The binder covers a surface of Peptococcus ferrous iron transport protein A where strands, short helices and loops bring together a nonpolar patch of methionine, valine and proline and several positively charged arginines and lysines.

The target sequence is: MSFLQGTAEDAIDATSTVNQVGMRVPLMQVQRGETVRVVKIGGRDATRRHLTELGFVPDAAVTVVTESNGNLICEVKGVRIGLDTELAKRITVIV

The starting design, a 93-residue minibinder, is: SDDDDDDDDDDDDDDVEYLLDEWEDKSVNKLLKEAKGHKLSKENRRILYAYYDEISRKMDEVKAKGEFTPEDRKILDALYKKMKAAFLAIVSQ

Structure prediction before any mutation:
């Protein structure tokens, strides 16, 4: 009896791998001052490559520093990066 | 026989990712941009984000299988329709 609650992840491991803490949102919906984690990068290959080079990779921590005229200034890996709306809309994060 | 061009076998990833990007821009991204202008409450934003989360997961499935079928489009359109209906209900209060 007690064995089952001690190893409950055996039969449901597939469901626990889809367990995603929080909800996905585009980065531009994140409030100023919040830190979130990247889930995925969308867009064409060139856009994905560019964002990856800037440090936007899965599980990367991103802090929204400010927003001005639809553009974001984010902090990634300790560096402040400006993103226009065309780039910011391709970054999906989890809140 | 002279219509045997074979240019329809260009099954590069641009077809799936391009179609998904186009669909997303005309649907959920347009809606979220409009919703941002309404200064929705935290609770109401979370309602819309729950729909976005489900849509984003379905888009991952479509991208992973490498094709965007009419059935996939129907599913995404239905999810978006529910999201839009929720937004309209929120702003019509």
């Amino acid at each position: 009896m007690s064995f089952l609650q001690g190893t409950a992840e055996d039969a449901i491991d597939a469901t626990s791998t889809v367990n995603q803490v929080g909800m996905r949102v585009p980065l531009m919906q994140v409030q100023r001052g919040e830190t979130v984690r990247v889930v995925k990068i969308g867009g064409r290959d060139a856009t994905r490559r560019h964002l990856t080079e800037l440090g936007f990779v899965p599980d990367a921590a991103v802090t929204v520093v400010t927003e001005s005229n639809g553009n974001l200034i984010c902090e990634v890996k300790g560096v402040r990066i400006g993103l226009d709306t065309e780039l910011a809309k391709r970054i999906t994060v989890i809140v | 026989s002279d219509d045997d061009d074979d240019d329809d076998d260009d099954d590069d990833d641009d077809d799936v990712e391009y179609l998904l990007d186009e669909w997303e821009d005309k649907s959920v991204n347009k809606l979220l941009k409009e919703a941002k202008g309404h200064k929705l409450s935290k609770e109401n934003r979370r309602i819309l984000y729950a729909y976005y989360d489900e849509i984003s997961r379905k888009m991952d499935e479509v991208k992973a299988k490498g094709e965007f079928t009419p059935e996939d489009r129907k599913i995404l359109d239905a999810l978006y329709k529910k999201m839009k209906a929720a937004f309209l209900a929120i702003v019509s209060q």

On the binder's first helix, acidic side chains form salt bridges with target Arg48, Lys89 and Arg90. On its second, Tyr49 and Tyr52 lie over the target strand running from Met23 to Pro26, while binder Ser56 and Asp60 meet target Arg24 and Lys40.

All structures and binding outcomes here are computed rather than measured. Each variant makes replacements in the parent sequence, meaning the best binder up to that point.

How does a variant with Asp21Ala, Met59Glu and Ser92Ala fare? It comes out ahead in the prediction and becomes the parent sequence. Binder position 21 gives up its salt bridge with target Arg90, while Glu59, on the second helix, gains one with target Lys40. Position 92 has no lasting contact either way. The new charge pair may help, but no replacement is tested alone.

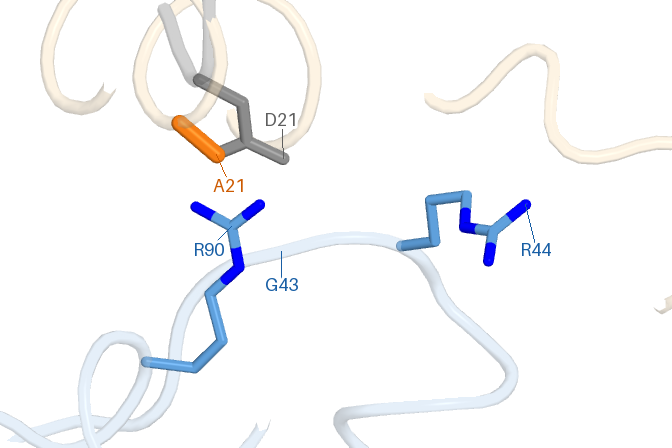
Asp21Ala is shown with the old side chain in gray, the new one in orange, and target Gly43, Arg44 and Arg90 in blue. These views use one predicted model apiece and draw its polar contacts as dashes; the text goes by what most predictions agree on, which may be fewer bonds.

What follows from Asp12Met, Asp25Val and Tyr52Asp? The variant comes out far behind in the prediction, with no reliable placement on the target. In the parent sequence, Asp25 pairs with target Lys89 and Arg90, and Tyr52 covers target Arg24, Val25 and Pro26 while hydrogen bonding to Thr92. Losing either the charge or the ring could be costly.

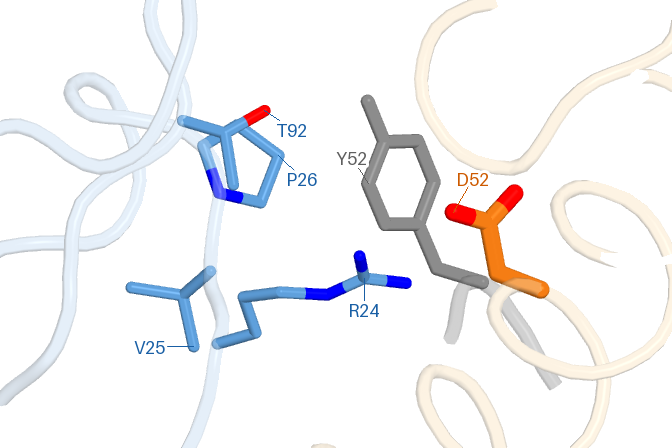
Tyr52Asp is shown with target Arg24, Val25, Pro26 and Thr92.

What about Ala50Thr with Ser56Thr? The prediction puts this pair far behind. Binder position 50 still only grazes target Met23, but Thr56 loses the hydrogen bonds that serine makes with target Arg24 and Lys40. Threonine keeps a hydroxyl, so its extra methyl group may prevent the same fit.

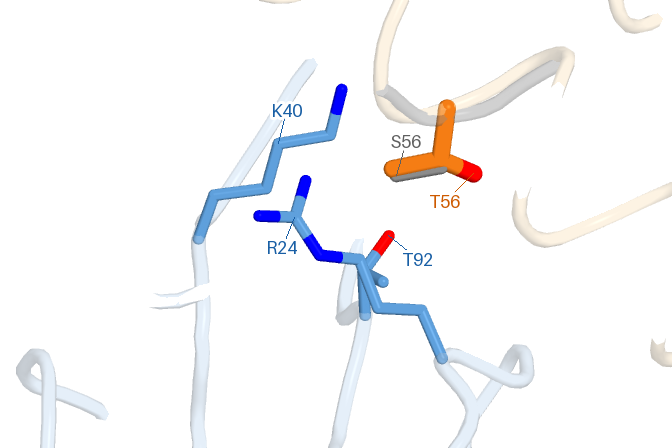
Ser56Thr appears beside target Arg24, Lys40 and Thr92.

Where do Ala21Asn and Ser56Lys leave the design? It ends up far behind in the prediction. Binder Asn21 rests against target Arg90, but Lys56 loses serine's hydrogen bonds and brings a long, positive side chain toward the already positive target Arg24. The salt bridges from binder Glu17 and Glu59 also disappear, although other contacts form.

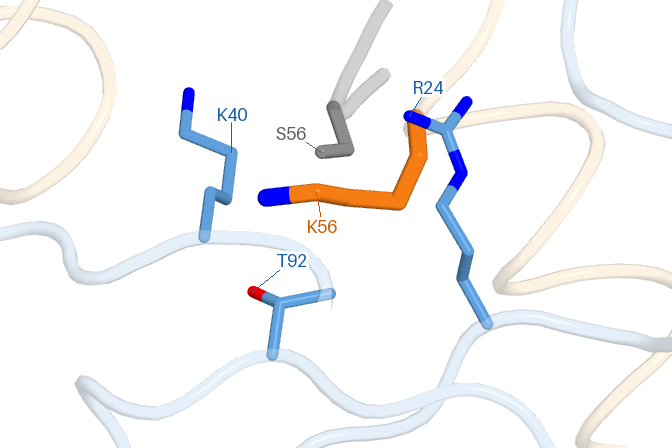
Ser56Lys is drawn with target Arg24, Lys40 and Thr92.

How do Asp12Glu, Asp25Gln and Ala50Arg compare with the parent sequence? They come out far behind, and the prediction finds no dependable arrangement of the complex. Glutamine lacks the charge that binder Asp25 offers target Lys89 and Arg90, and arginine adds bulk near target Met23. Either is a possible cause.

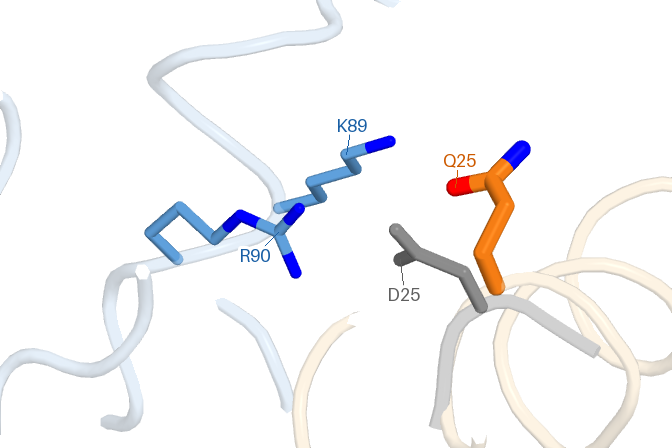
Asp25Gln, laid onto the parent's pose, is shown with target Lys89 and Arg90.

What happens with Asp5Lys, Leu32Tyr and Arg57Glu? This variant falls far behind in the prediction. Binder Tyr32 touches target Pro26 and Gln29 as leucine does, and Glu57 removes a like charge near target Arg24. However, binder Lys36 loses its hydrogen bond to the target Met28 backbone, and binder Ser56 loses one to target Arg24. The larger ring may disturb the fit, though the cause is not isolated.

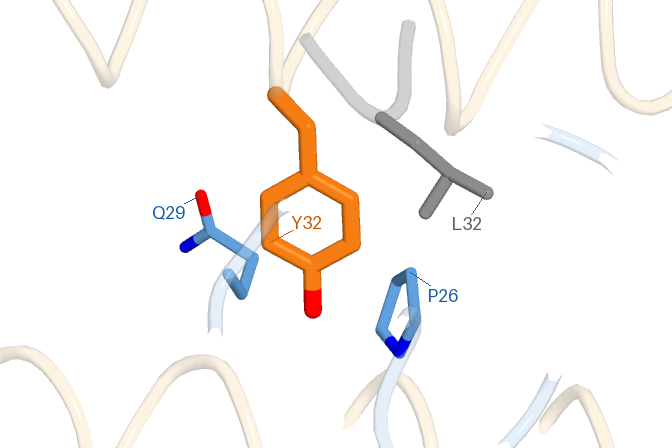
Leu32Tyr appears with target Pro26 and Gln29.

What is the effect of Ala21Asp, Asn29Tyr and Tyr52Gln? The variant comes out behind in the prediction, and the binder shifts. Its Asp21 regains the salt bridge with target Arg90, and Tyr29 lies against target Met28, Thr85 and Lys89. Binder Gln52 still touches target Val25 and Pro26 but loses Arg24 and Thr92, while binder Glu17 and Tyr18 lose their packing. These losses may outweigh the gains.

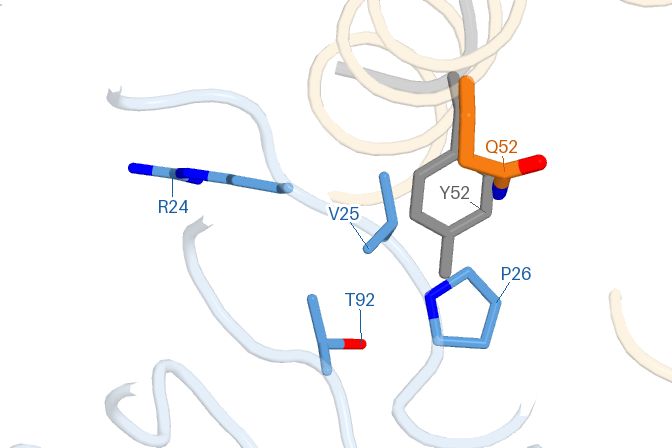
Tyr52Gln is shown beside target Arg24, Val25, Pro26 and Thr92.

How does the combination of Glu17Pro, Ala50Leu and Tyr52Ile do? It lands far behind in the prediction, without a trustworthy pose. Proline removes the charge that pairs with target Arg48 and tends to disrupt helices. Isoleucine, though nonpolar, has neither tyrosine's broad ring nor a hydroxyl for target Thr92.

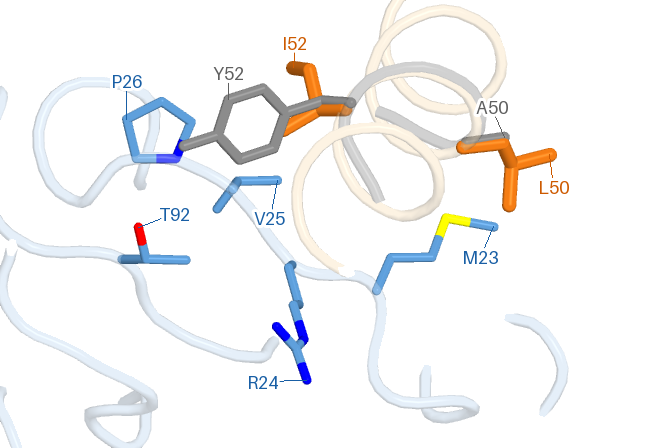
Tyr52Ile and Ala50Leu, laid onto the parent's pose, appear with target Met23 through Pro26 and Thr92.

What do Ala21Asp and Ser56Asp do together? They come out far behind in the prediction. Both form salt bridges, binder Asp21 with target Arg90 and binder Asp56 with target Arg24 and Lys40. Yet position 56 loses its backbone hydrogen bond, binder Asp25 loses its bridge to target Arg90, and packing on target Arg44 and Arg48 disappears. Matching charges apparently cannot guarantee a good fit.

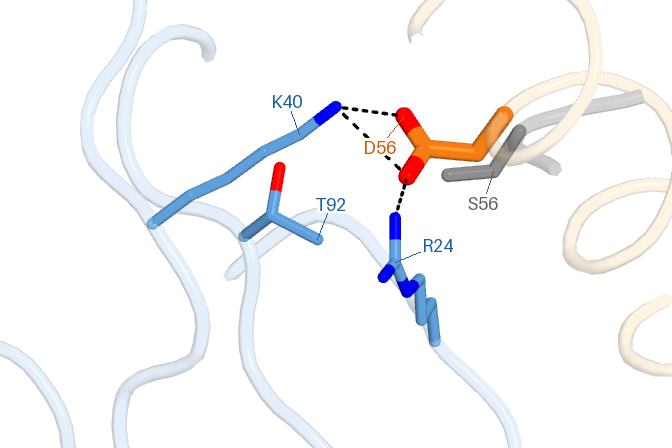
Ser56Asp is shown with target Arg24, Lys40 and Thr92, the old binder laid onto the new pose.

Where does a variant with Asp5Asn, Asp7Glu and Asp25His stand? The prediction places it far behind. Neither loop position holds a contact before or after, which points toward position 25. There, histidine makes a hydrogen bond to target Lys89 in place of aspartate's salt bridges with Lys89 and Arg90, suggesting that the negative charge matters.

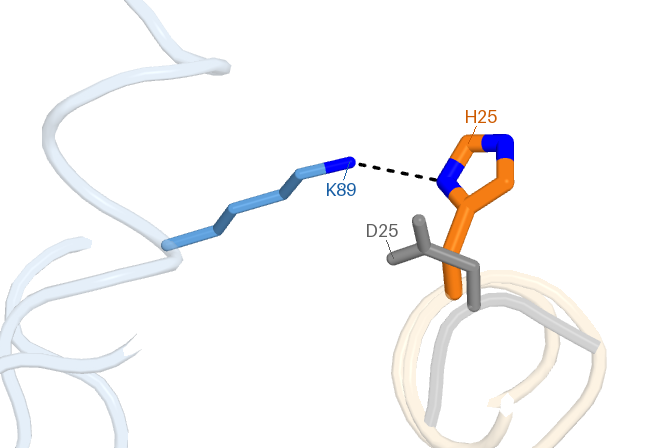
Asp25His appears with target Lys89, the old binder laid onto the new pose.

What comes of Ala50Gly, Tyr52Ala and Asp53Glu? This variant is far behind in the prediction. Binder Ala52 keeps none of tyrosine's contacts, and Glu53 leans on target Arg24 without aspartate's hydrogen bond to its backbone. Glycine may also loosen the second helix.

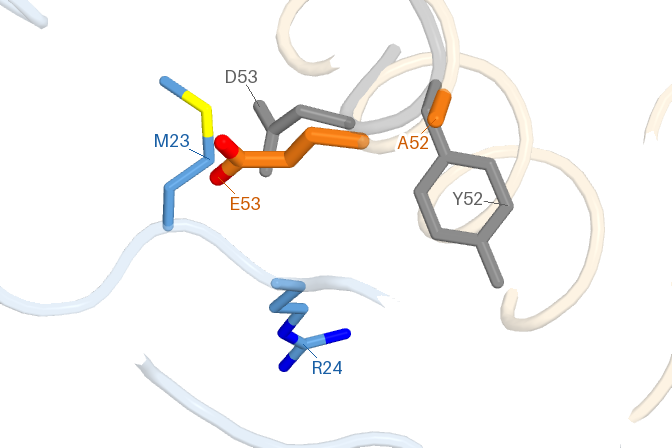
Asp53Glu and Tyr52Ala are drawn with target Met23 and Arg24, the old binder laid onto the new pose.

How about Glu17Pro with Tyr52Gly? In the prediction, the pair comes out far behind. Binder Pro17 only brushes target Gly43 and has no salt bridge with Arg48, while Gly52 offers no side chain to cover the target strand. Both residues also suit helices poorly.

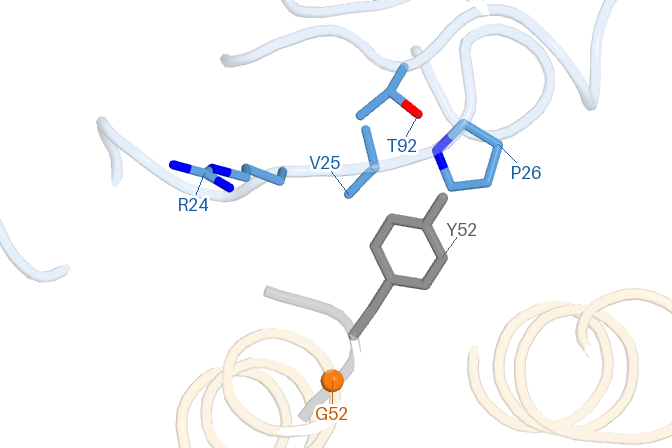
Tyr52Gly is shown with target Arg24, Val25, Pro26 and Thr92.

What results from Tyr18Phe and Asp53Ser? The variant comes out ahead in the prediction, and both replacements join the parent sequence. Binder Phe18 keeps a ring against target Arg44, and Ser53 keeps the hydrogen bond to the target Arg24 backbone while losing contact with Met23. The old hydroxyl and charge seem dispensable, but the contacts do not explain the gain.

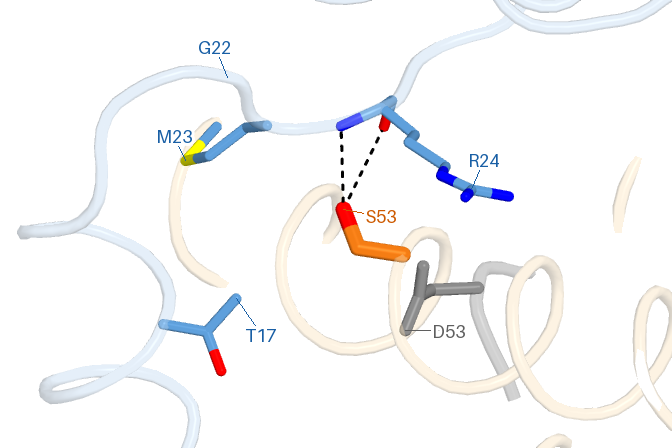
Asp53Ser appears with target Thr17, Gly22, Met23 and Arg24.

How do Asp7Thr and Glu24Asp fare? They come out about level in the prediction, so the parent sequence stays. Binder position 7 has no lasting contact, and shortening Glu24 removes only a glancing touch on target Arg90.

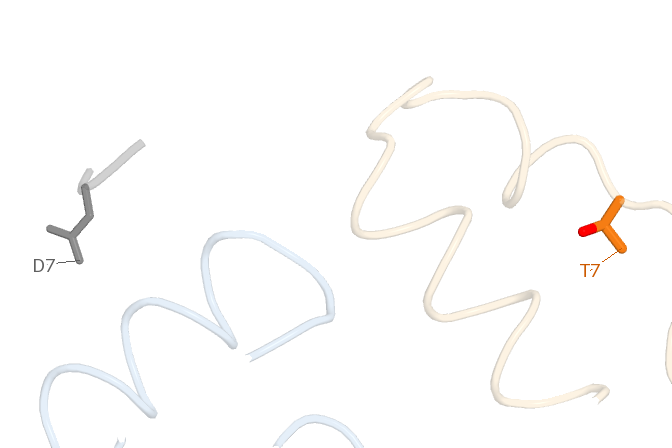
Asp7Thr is shown with the old binder laid onto the new pose and no target residue near enough to draw.

What happens with Phe18Lys and Glu54Gln? The variant falls behind in the prediction. Binder Lys18 scarcely reaches target Arg44, Gln54 only skims target Ala14, and binder Tyr49 loses contact with target Gln29. An aromatic ring probably suits the arginine better than another positive charge does.

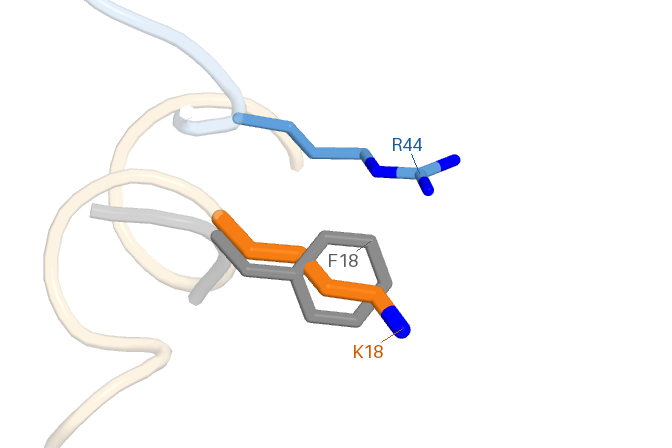
Phe18Lys is drawn beside target Arg44.

Where do Asp13Glu, Glu17Arg and Glu34Trp put the design? It comes out behind in the prediction, with a shifted pose. Binder positions 13 and 34 stay off the interface. Arg17 still lies against target Arg48, but like charges replace the salt bridge, a plausible reason for the drop.

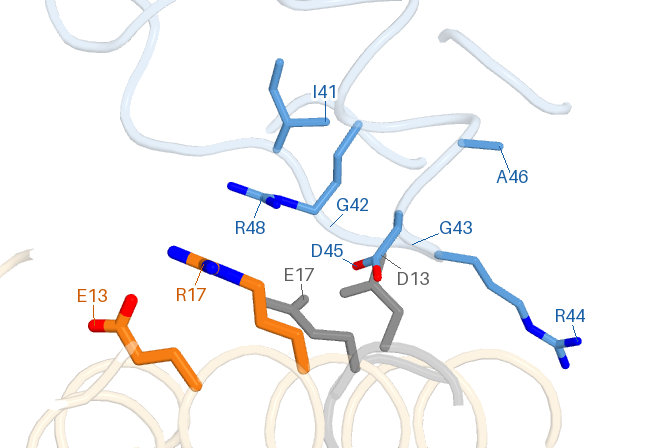
Glu17Arg and Asp13Glu are shown with target Ile41 through Ala46 and Arg48.

What do Asp14Glu, Asn29Leu and Ser41Lys bring? The prediction puts them ahead, and all three enter the parent sequence. The binder's loop positions 14 and 41 make no lasting contact. On the first helix, Asn29 only grazes target Lys89 and Arg90, whereas leucine settles against target Pro26, Met28 and Lys89. This added nonpolar contact is the likeliest explanation, though it is not tested alone.

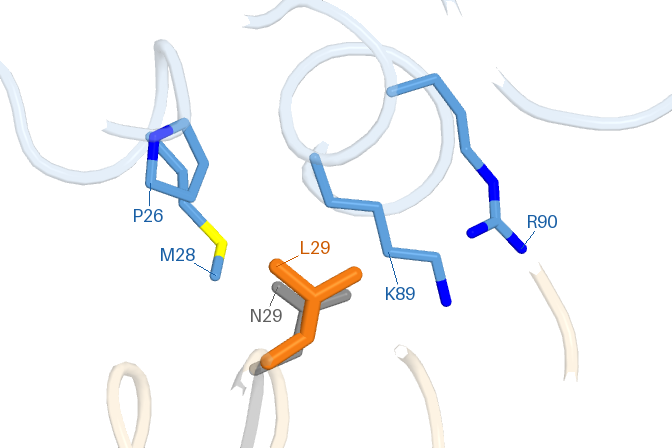
Asn29Leu appears with target Pro26, Met28, Lys89 and Arg90.

How does a variant with Glu17Tyr and Ser27Ile compare? It comes out behind in the prediction. Binder Tyr17 rests on target Arg48 as glutamate does, and position 27 stays clear of the target. The contacts reveal little, though losing a negative charge near arginine may matter.

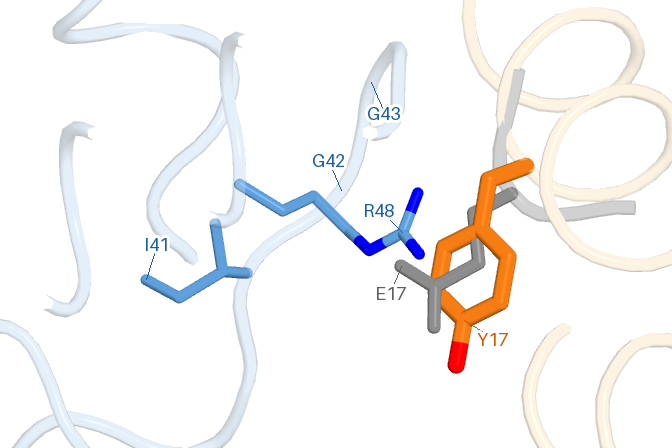
Glu17Tyr is shown with target Ile41, Gly42, Gly43 and Arg48, the old binder laid onto the new pose.

The best design overall carries Asp14Glu, Tyr18Phe, Asp21Ala, Asn29Leu, Ser41Lys, Asp53Ser, Met59Glu and Ser92Ala. It comes out far ahead of the start in the prediction, with a confidently modelled interface.

Its sequence is: SDDDDDDDDDDDDEDVEFLLAEWEDKSVLKLLKEAKGHKLKKENRRILYAYYSEISRKEDEVKAKGEFTPEDRKILDALYKKMKAAFLAIVAQ

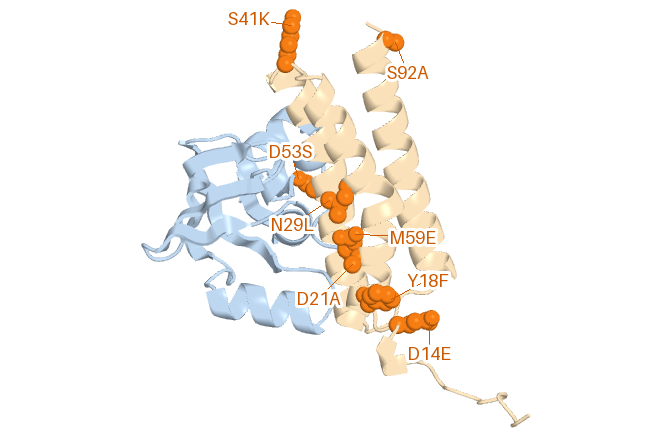
The whole final complex shows the target in pale blue, the binder in pale orange, and side chains that differ from the start as orange spheres.

Against this target, the predictions favor a binder that covers the nonpolar patch and places acids beside the surrounding positive charges. Binder Leu29, Leu32, Tyr49 and Tyr52 provide the cover, and an aromatic ring at position 18 meets target Arg44. Binder Asp25 pairs with target Lys89 and Arg90, Glu59 and Asp60 with target Lys40, and Asp60 also with target Arg24, while Glu17 lies against target Arg48. Small serines at binder positions 53 and 56 supply hydrogen bonds to the target's strands.

The predictions disfavor variants that replace binder Tyr52, enlarge Ser56, neutralize Asp25, or put a positive charge at position 17 or 18. Because replacements always come in groups, these preferences are inferences, best supported at positions 25, 52 and 56, where several different side chains tell the same story.